# Substitutions in a minibinder against a metal-sensitive transcriptional regulator

The target is a metal-sensitive transcriptional regulator from a Bacillota bacterium.

Target sequence: MTQINEHLNLKDEQVRKDLIQRLKRVEGQIRGIQNMIETGRSCDELLMQLAAAKAAVVNVAMTVLASETCRCLETSDMSNPNVNAVSDRLAQVFRKFS

Starting binder: SLSAVERRLLLLFVGIVEHNFENGFTEDAEAALKRMASTHPVARKLQDAFGDDDKFEEALEEVKEELQ

A model of the two together, with the target as the first chain:
């Protein structure tokens, strides 16, 4: 009954390490965008790279949201008021990234 | 049948899956779909249609209607 799925669990060290590595790639994208501004790259190129960086951040957020949603669904205690409150919070946050 | 809390969580899961469908599935998202499909018929319908875009779009609309 207490089978823990270690994928997409933020308490799982490997999941946290994977998310941090994805954010390090976003840091690199942001630095690249800074360099594009300094070297006068075209507006179109800059906007495309900004869109890519935004998409990368949203994908990290969606992974975090999926991890918490799956964890809640895998519990057997849907009567717990904490699960109800978490579900409301997750839906609110999802709307900010969708 | 489903409690209100479980329905809300499943709708949220479907929304997250739909986002990945529109923007590209990561390996983590595919694994989450597969894991949830083992215990939730809604997720199983999505997993069964995975790989065929037309079927997946139909499955998304079907499961959203079922959860309303």
């Amino acid at each position: 009954m207490t089978q823990i799925n270690e994928h997409l669990n933020l308490k799982d060290e490997q999941v946290r390490k994977d998310l941090i590595q994805r954010l390090k790639r976003v840091e690199g994208q942001i630095r690249g965008i800074q360099n594009m501004i300094e070297t006068g790259r075209s507006c179109d190129e800059l906007l495309m790279q900004l869109a890519a960086a935004k998409a990368a951040v949203v994908n990290v957020a969606m992974t975090v949201l999926a991890s918490e949603t799956c964890r809640c669904l895998e519990t057997s205690d849907m009567s717990n008021p904490n699960v109800n409150a978490v579900s409301d919070r997750l839906a609110q946050v999802f709307r900010k990234f969708s | 049948s489903l409690s209100a809390v479980e329905r809300r969580l499943l709708l949220l899961f479907v929304g997250i899956v739909e986002h990945n469908f529109e923007n590209g599935f990561t390996e983590d998202a595919e694994a989450a779909l597969k894991r949830m499909a083992s215990t939730h018929p809604v997720a199983r319908k999505l997993q069964d249609a995975f790989g065929d875009d037309d079927k997946f779009e139909e499955a998304l609309e079907e499961v959203k209607e079922e959860l309303q």

Every structure and effect described here is computed by a predictive model, and none comes from a binding measurement.

## Step 1: Glutamate in place of Leu9

Glutamate in place of Leu9, in the binder's first helix, has a strongly negative predicted effect. The leucine lies against the target's Cys72, Leu73, Met78 and Ser87, whereas the variant cannot be placed reliably. Burying a charge in this largely nonpolar patch is probably costly.

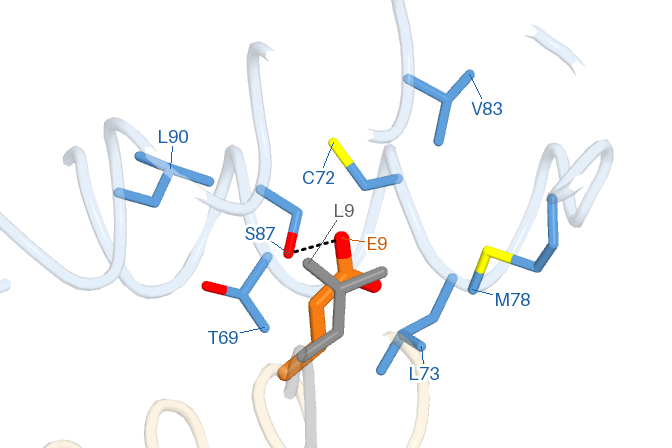
Glutamate (orange) in place of Leu9 (gray), with target residues including Cys72, Leu73 and Met78 in blue. Dashes in these pictures mark polar contacts in a single prediction; the discussion ignores those that don't recur across predictions.

## Step 2: Tryptophan in place of Arg8

With tryptophan in place of Arg8, the design is predicted to bind worse. The arginine hydrogen-bonds to the target's Asn84 and Ser87 and forms a salt bridge with Asp88. Tryptophan rests against Ser87 and Ala91, which apparently does not repay the lost polar interactions.

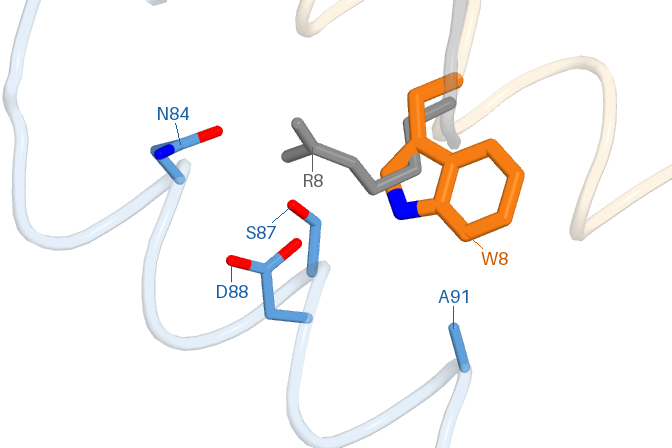
Tryptophan in place of Arg8, with the target's Asn84, Ser87, Asp88 and Ala91.

## Step 3: Phenylalanine in place of Leu12

Phenylalanine in place of Leu12 makes predicted binding far worse. Leucine fits among the target's Thr69, Leu90, Ala91 and Phe94, and the variant yields no dependable complex. Both side chains are hydrophobic, so shape is the likely difficulty.

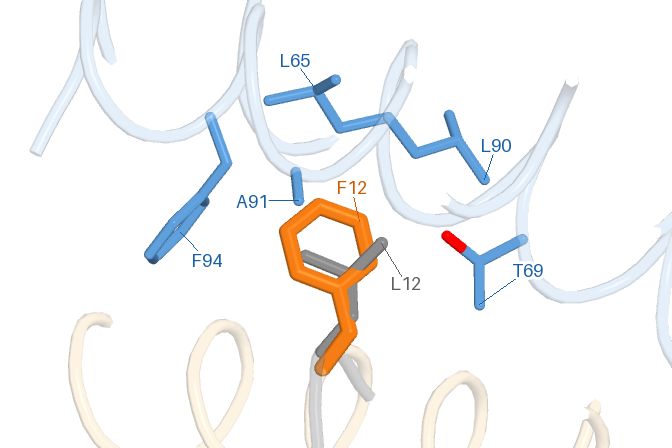
Phenylalanine in place of Leu12, with the target's Thr69, Leu90, Ala91 and Phe94.

## Step 4: Arginine in place of Gly15

For arginine in place of Gly15, the predicted effect is positive. Glycine only grazes the target's Phe94, while arginine lies against it. Elsewhere, binder Val5 reaches target Met78 and binder Thr26 hydrogen-bonds to target Arg22, although Arg8 loses target Ser87 and Leu12 loses target Thr69. Arginine may help both by covering the aromatic ring and by stabilizing the first helix, where glycine is unfavorable. The substitution enters the working design.

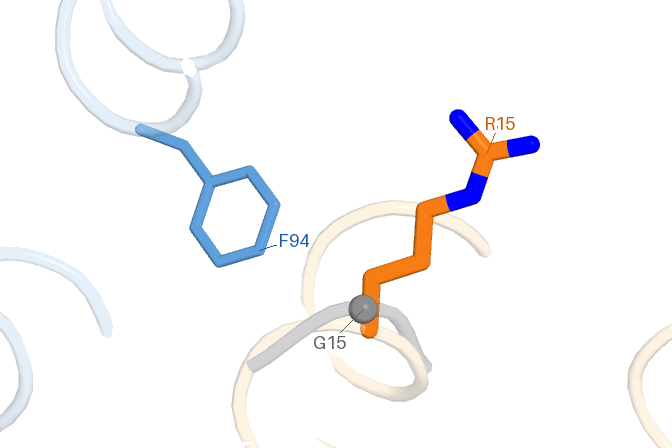
Arginine in place of Gly15, with the target's Phe94.

## Step 5: Histidine in place of Phe13

Histidine in place of Phe13 leaves predicted binding about the same. It preserves the contact with the target's Cys70, adds Ala66 and hydrogen-bonds to Thr69, while binder Thr26 lets go of target Arg22. The gains and losses may cancel, and Phe13 stays.

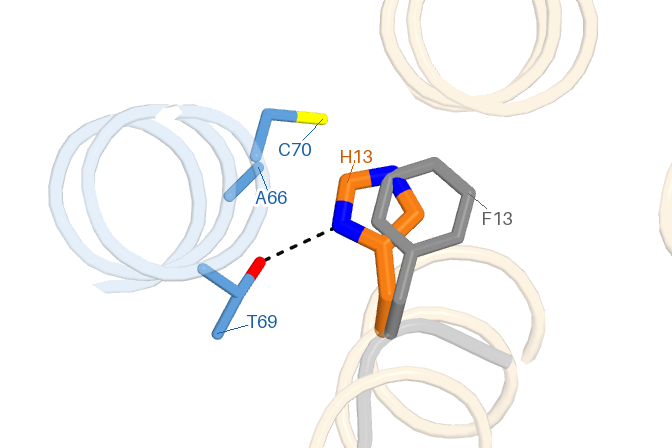
Histidine in place of Phe13, with the target's Ala66, Thr69 and Cys70.

## Step 6: Histidine in place of Met36

In the binder's second helix, histidine in place of Met36 has a roughly neutral predicted effect. Methionine touches the target's Cys70 and Leu73. Histidine keeps Cys70 and exchanges Leu73 for a hydrogen bond to Glu74, seemingly an even trade. It is not adopted.

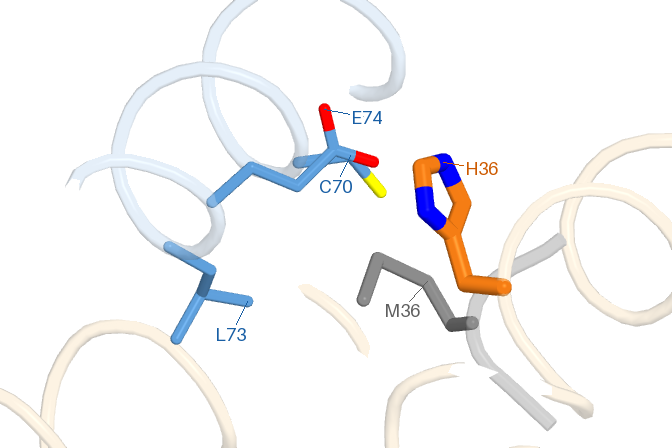
Histidine in place of Met36, with the target's Cys70, Leu73 and Glu74.

## Step 7: Lysine in place of Arg8

With lysine in place of Arg8, the design is predicted to bind about as well as before. Lysine retains the hydrogen bond to the target's Asn84 and makes a salt bridge with Asp88. Arg8 remains, but the contrast with tryptophan suggests that either flexible, positive side chain suits this polar site.

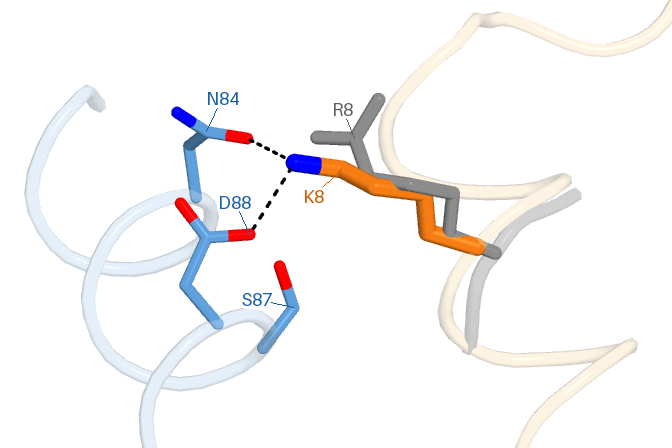
Lysine in place of Arg8, with the target's Asn84, Ser87 and Asp88.

## Step 8: Valine in place of Leu9

The predicted effect of valine in place of Leu9 is strongly negative. Valine still meets the target's Cys72 and Leu73 but falls short of Met78 and Ser87, and binder Asp28 loses its salt bridge with target Arg22. Taken with the glutamate result, this suggests that the position needs reach as well as nonpolar character.

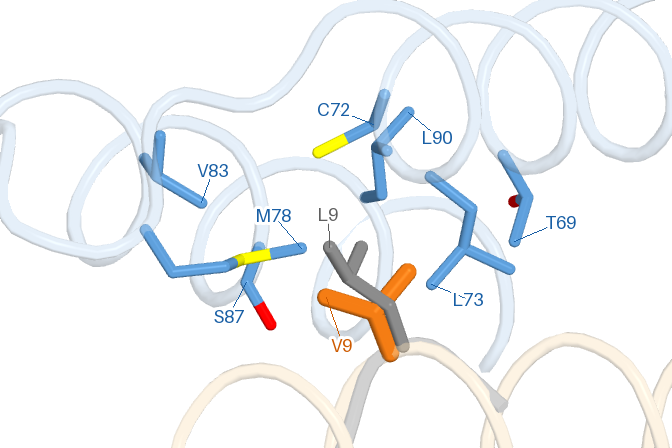
Valine in place of Leu9, with the target's Cys72, Leu73, Met78 and Ser87.

## Step 9: Phenylalanine in place of Leu12, with Arg15 present

Phenylalanine in place of Leu12, now alongside Arg15, again gives a design predicted to bind far worse. The ring touches the target's Leu90 and Ala91 but loses Phe94, and binder Arg8 no longer hydrogen-bonds to target Asn84. A rigid ring may disturb how the whole helix sits.

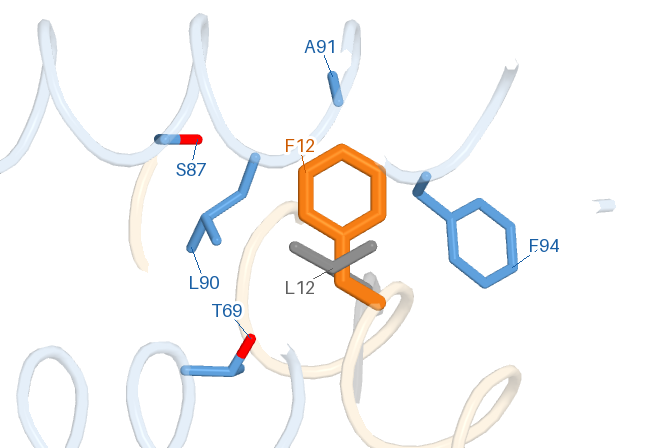
Phenylalanine in place of Leu12, with the target's Leu90, Ala91 and Phe94.

## Step 10: Tryptophan in place of Leu12

Tryptophan in place of Leu12 has a negative predicted effect. It holds the target's Ala91 and Phe94 but gives up Leu90. The penalty is smaller than for phenylalanine, so bulk alone is not the explanation; keeping Phe94 may soften the loss.

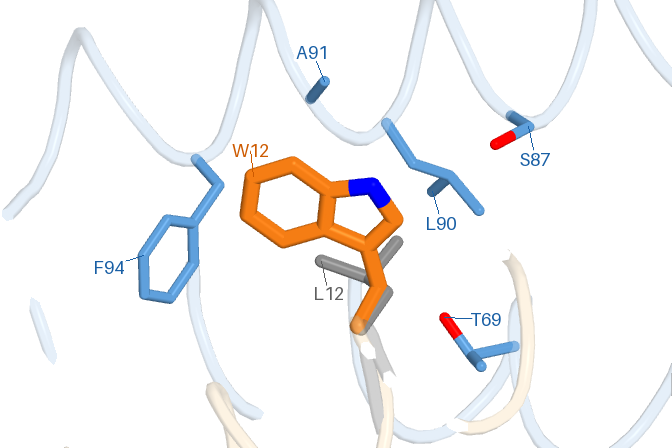
Tryptophan in place of Leu12, with the target's Leu90, Ala91 and Phe94.

## Step 11: Arginine in place of Met36

Predicted binding is essentially unchanged by arginine in place of Met36. The new side chain keeps the target's Cys70 and loses Leu73, while binder Phe25 and Asp28 pick up target Asn59, perhaps in compensation. The working design keeps methionine.

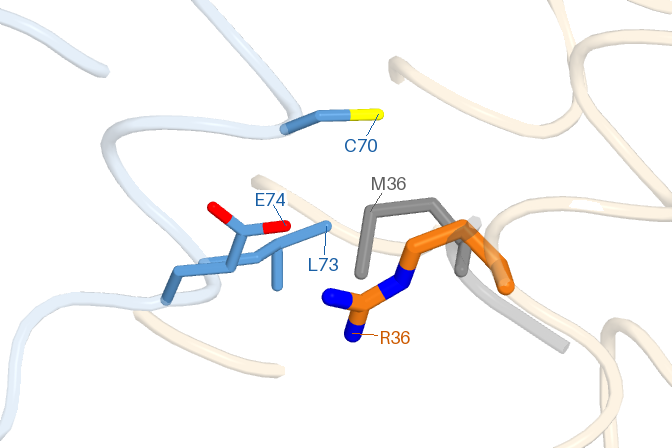
Arginine in place of Met36, with the target's Cys70, Leu73 and Glu74.

## Step 12: Tyrosine in place of Ile16

With tyrosine in place of Ile16, in the first helix, the design is predicted to bind worse. Isoleucine contacts the target's Met62, Leu65, Ala66 and Phe94, of which tyrosine retains only Met62 and Ala66. The long, flat side chain probably fits this hydrophobic hollow less closely than a compact, branched one.

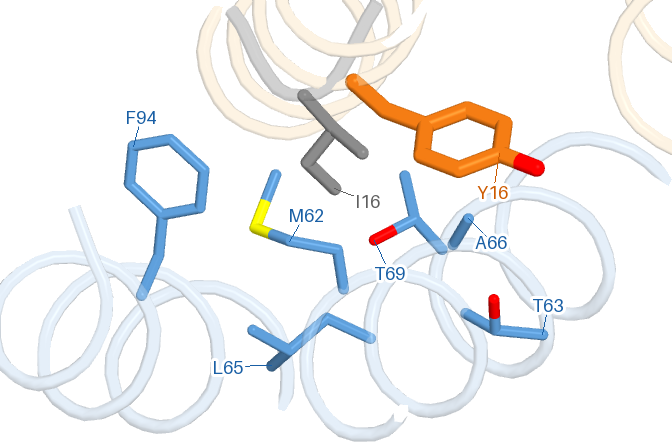
Tyrosine in place of Ile16, with the target's Met62, Leu65, Ala66 and Phe94.

## Step 13: Alanine in place of Leu12

Alanine in place of Leu12 has a strongly negative predicted effect. No trustworthy bound arrangement emerges. A methyl group presumably cannot fill the space that leucine occupies against the target's Leu90, Ala91 and Phe94.

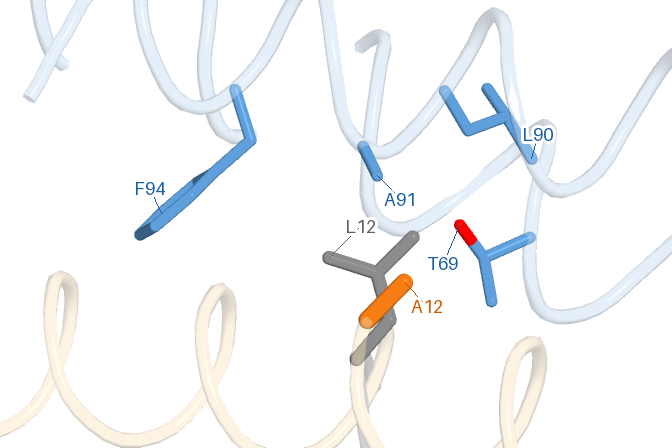
Alanine in place of Leu12, with the target's Thr69, Leu90, Ala91 and Phe94.

## Step 14: Glutamate in place of Met36

With glutamate in place of Met36, the design is predicted to bind better. Glutamate keeps the target's Cys70, leaves Leu73 and lies against Glu74. That brings like charges together, so the local contacts do not explain the gain.

Elsewhere, the binder's Phe13, His19 and Phe25 gain the target's Leu73, Phe94 and Asn59 respectively, while Val5 loses target Met78 and Thr26 loses target Arg22. These shifts may contribute, although several also accompany the neutral histidine at this position. Glu36 joins Arg15 in the working design.

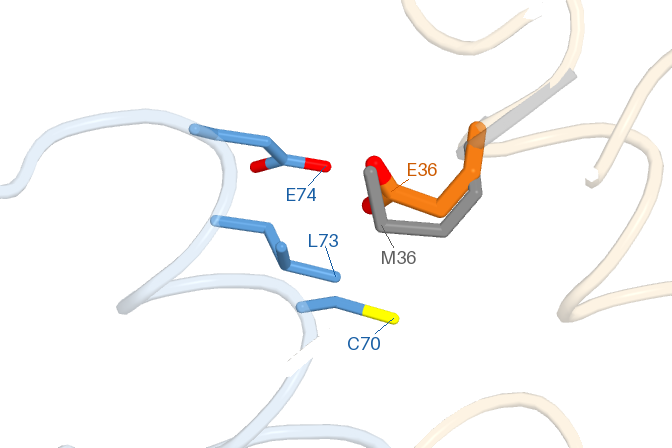
Glutamate in place of Met36, with the target's Cys70, Leu73 and Glu74.

## Step 15: Methionine in place of Arg35

For methionine in place of Arg35, the predicted effect is strongly negative. This second-helix arginine rests on the target's Cys70 and forms a salt bridge with Glu74; with methionine, the binder's placement becomes uncertain. The positive charge may be needed to offset repulsion between binder Glu36 and target Glu74.

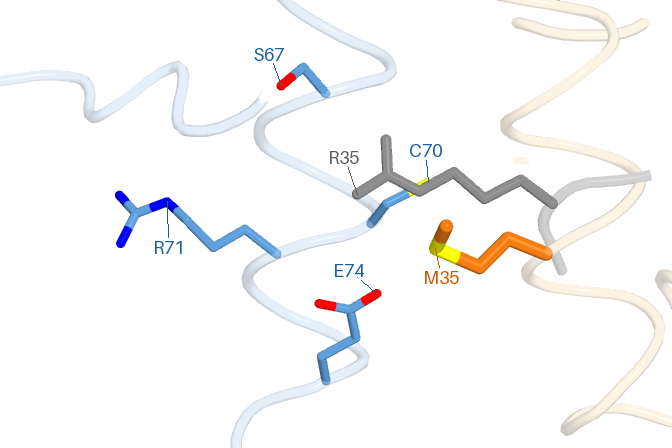
Methionine in place of Arg35, with the target's Ser67, Cys70, Arg71 and Glu74.

## Step 16: Lysine in place of Phe13

Lysine in place of Phe13 worsens predicted binding. Lysine keeps the target's Cys70 and Leu73 and adds Thr69. However, binder Arg35 and Glu36 both lose target Cys70, and the salt bridge to Glu74 breaks. Since histidine is tolerated in an earlier working design, a ring here may help seat the second helix.

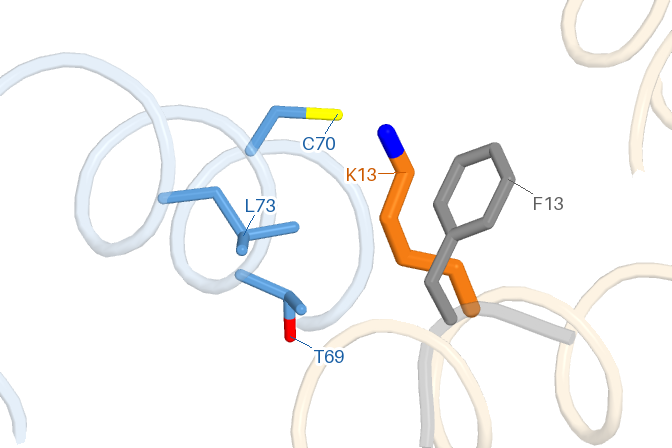
Lysine in place of Phe13, with the target's Thr69, Cys70 and Leu73.

## Step 17: Glutamine in place of Arg35

The predicted effect of glutamine in place of Arg35 is negative. Glutamine only brushes the target's Lys11, Cys70 and Glu74, and the salt bridge is gone. It costs less than methionine, possibly because it is polar, but both results point to the value of the charge.

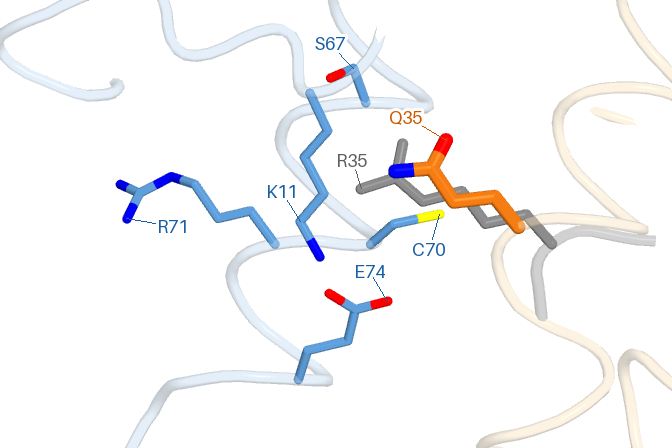
Glutamine in place of Arg35, with the target's Lys11, Cys70 and Glu74.

## Step 18: Arginine in place of Val5

With arginine in place of Val5, early in the first helix, the design is predicted to bind far worse. Valine sits against the target's Val83 and Asn84. Arginine loses Val83 but hydrogen-bonds to Asn84 and the backbone of Met78 and Ser79. Such bonds compete with water and may not repay the lost nonpolar contact or the cost of immobilizing a long side chain.

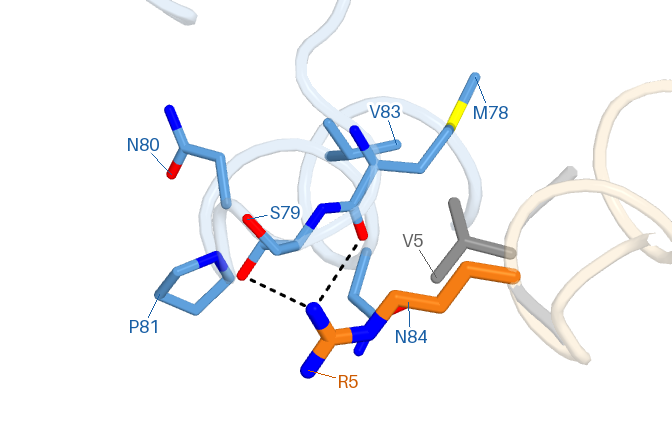
Arginine in place of Val5, with the target's Met78, Ser79, Val83 and Asn84.

## The final design

The best design carries arginine in place of Gly15 and glutamate in place of Met36. It is predicted to bind far better than the starting binder, and its interface is modelled with confidence.

Final binder: SLSAVERRLLLLFVRIVEHNFENGFTEDAEAALKREASTHPVARKLQDAFGDDDKFEEALEEVKEELQ

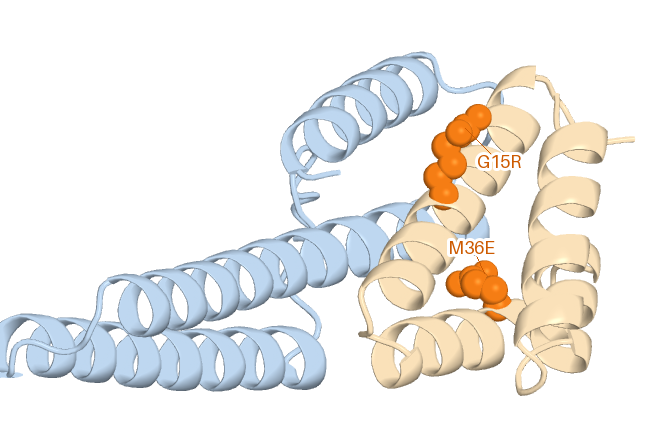
The final complex, with the target pale blue, the binder pale orange and the substituted Arg15 and Glu36 as orange spheres.

## What this target wants from a binder

The predictions favor a first helix with closely fitted aliphatic side chains: Leu9 against the target's Cys72, Leu73 and Met78, Leu12 against Leu90, Ala91 and Phe94, and Ile16 against Leu65, Ala66 and Phe94. Around this core they favor valine at binder position 5, arginine or lysine at 8, a ring at 13 and arginine over glycine at 15.

On the second helix, they favor Arg35 paired with the target's Glu74. Position 36 tolerates varied side chains, with glutamate the best of those tried, for reasons the contacts leave unclear.

The substitutions to avoid, as modelled, are an acidic or shorter residue at 9, alanine or large aromatics at 12, tyrosine at 16, tryptophan at 8, arginine at 5, lysine at 13 and an uncharged residue at 35 beside Glu36.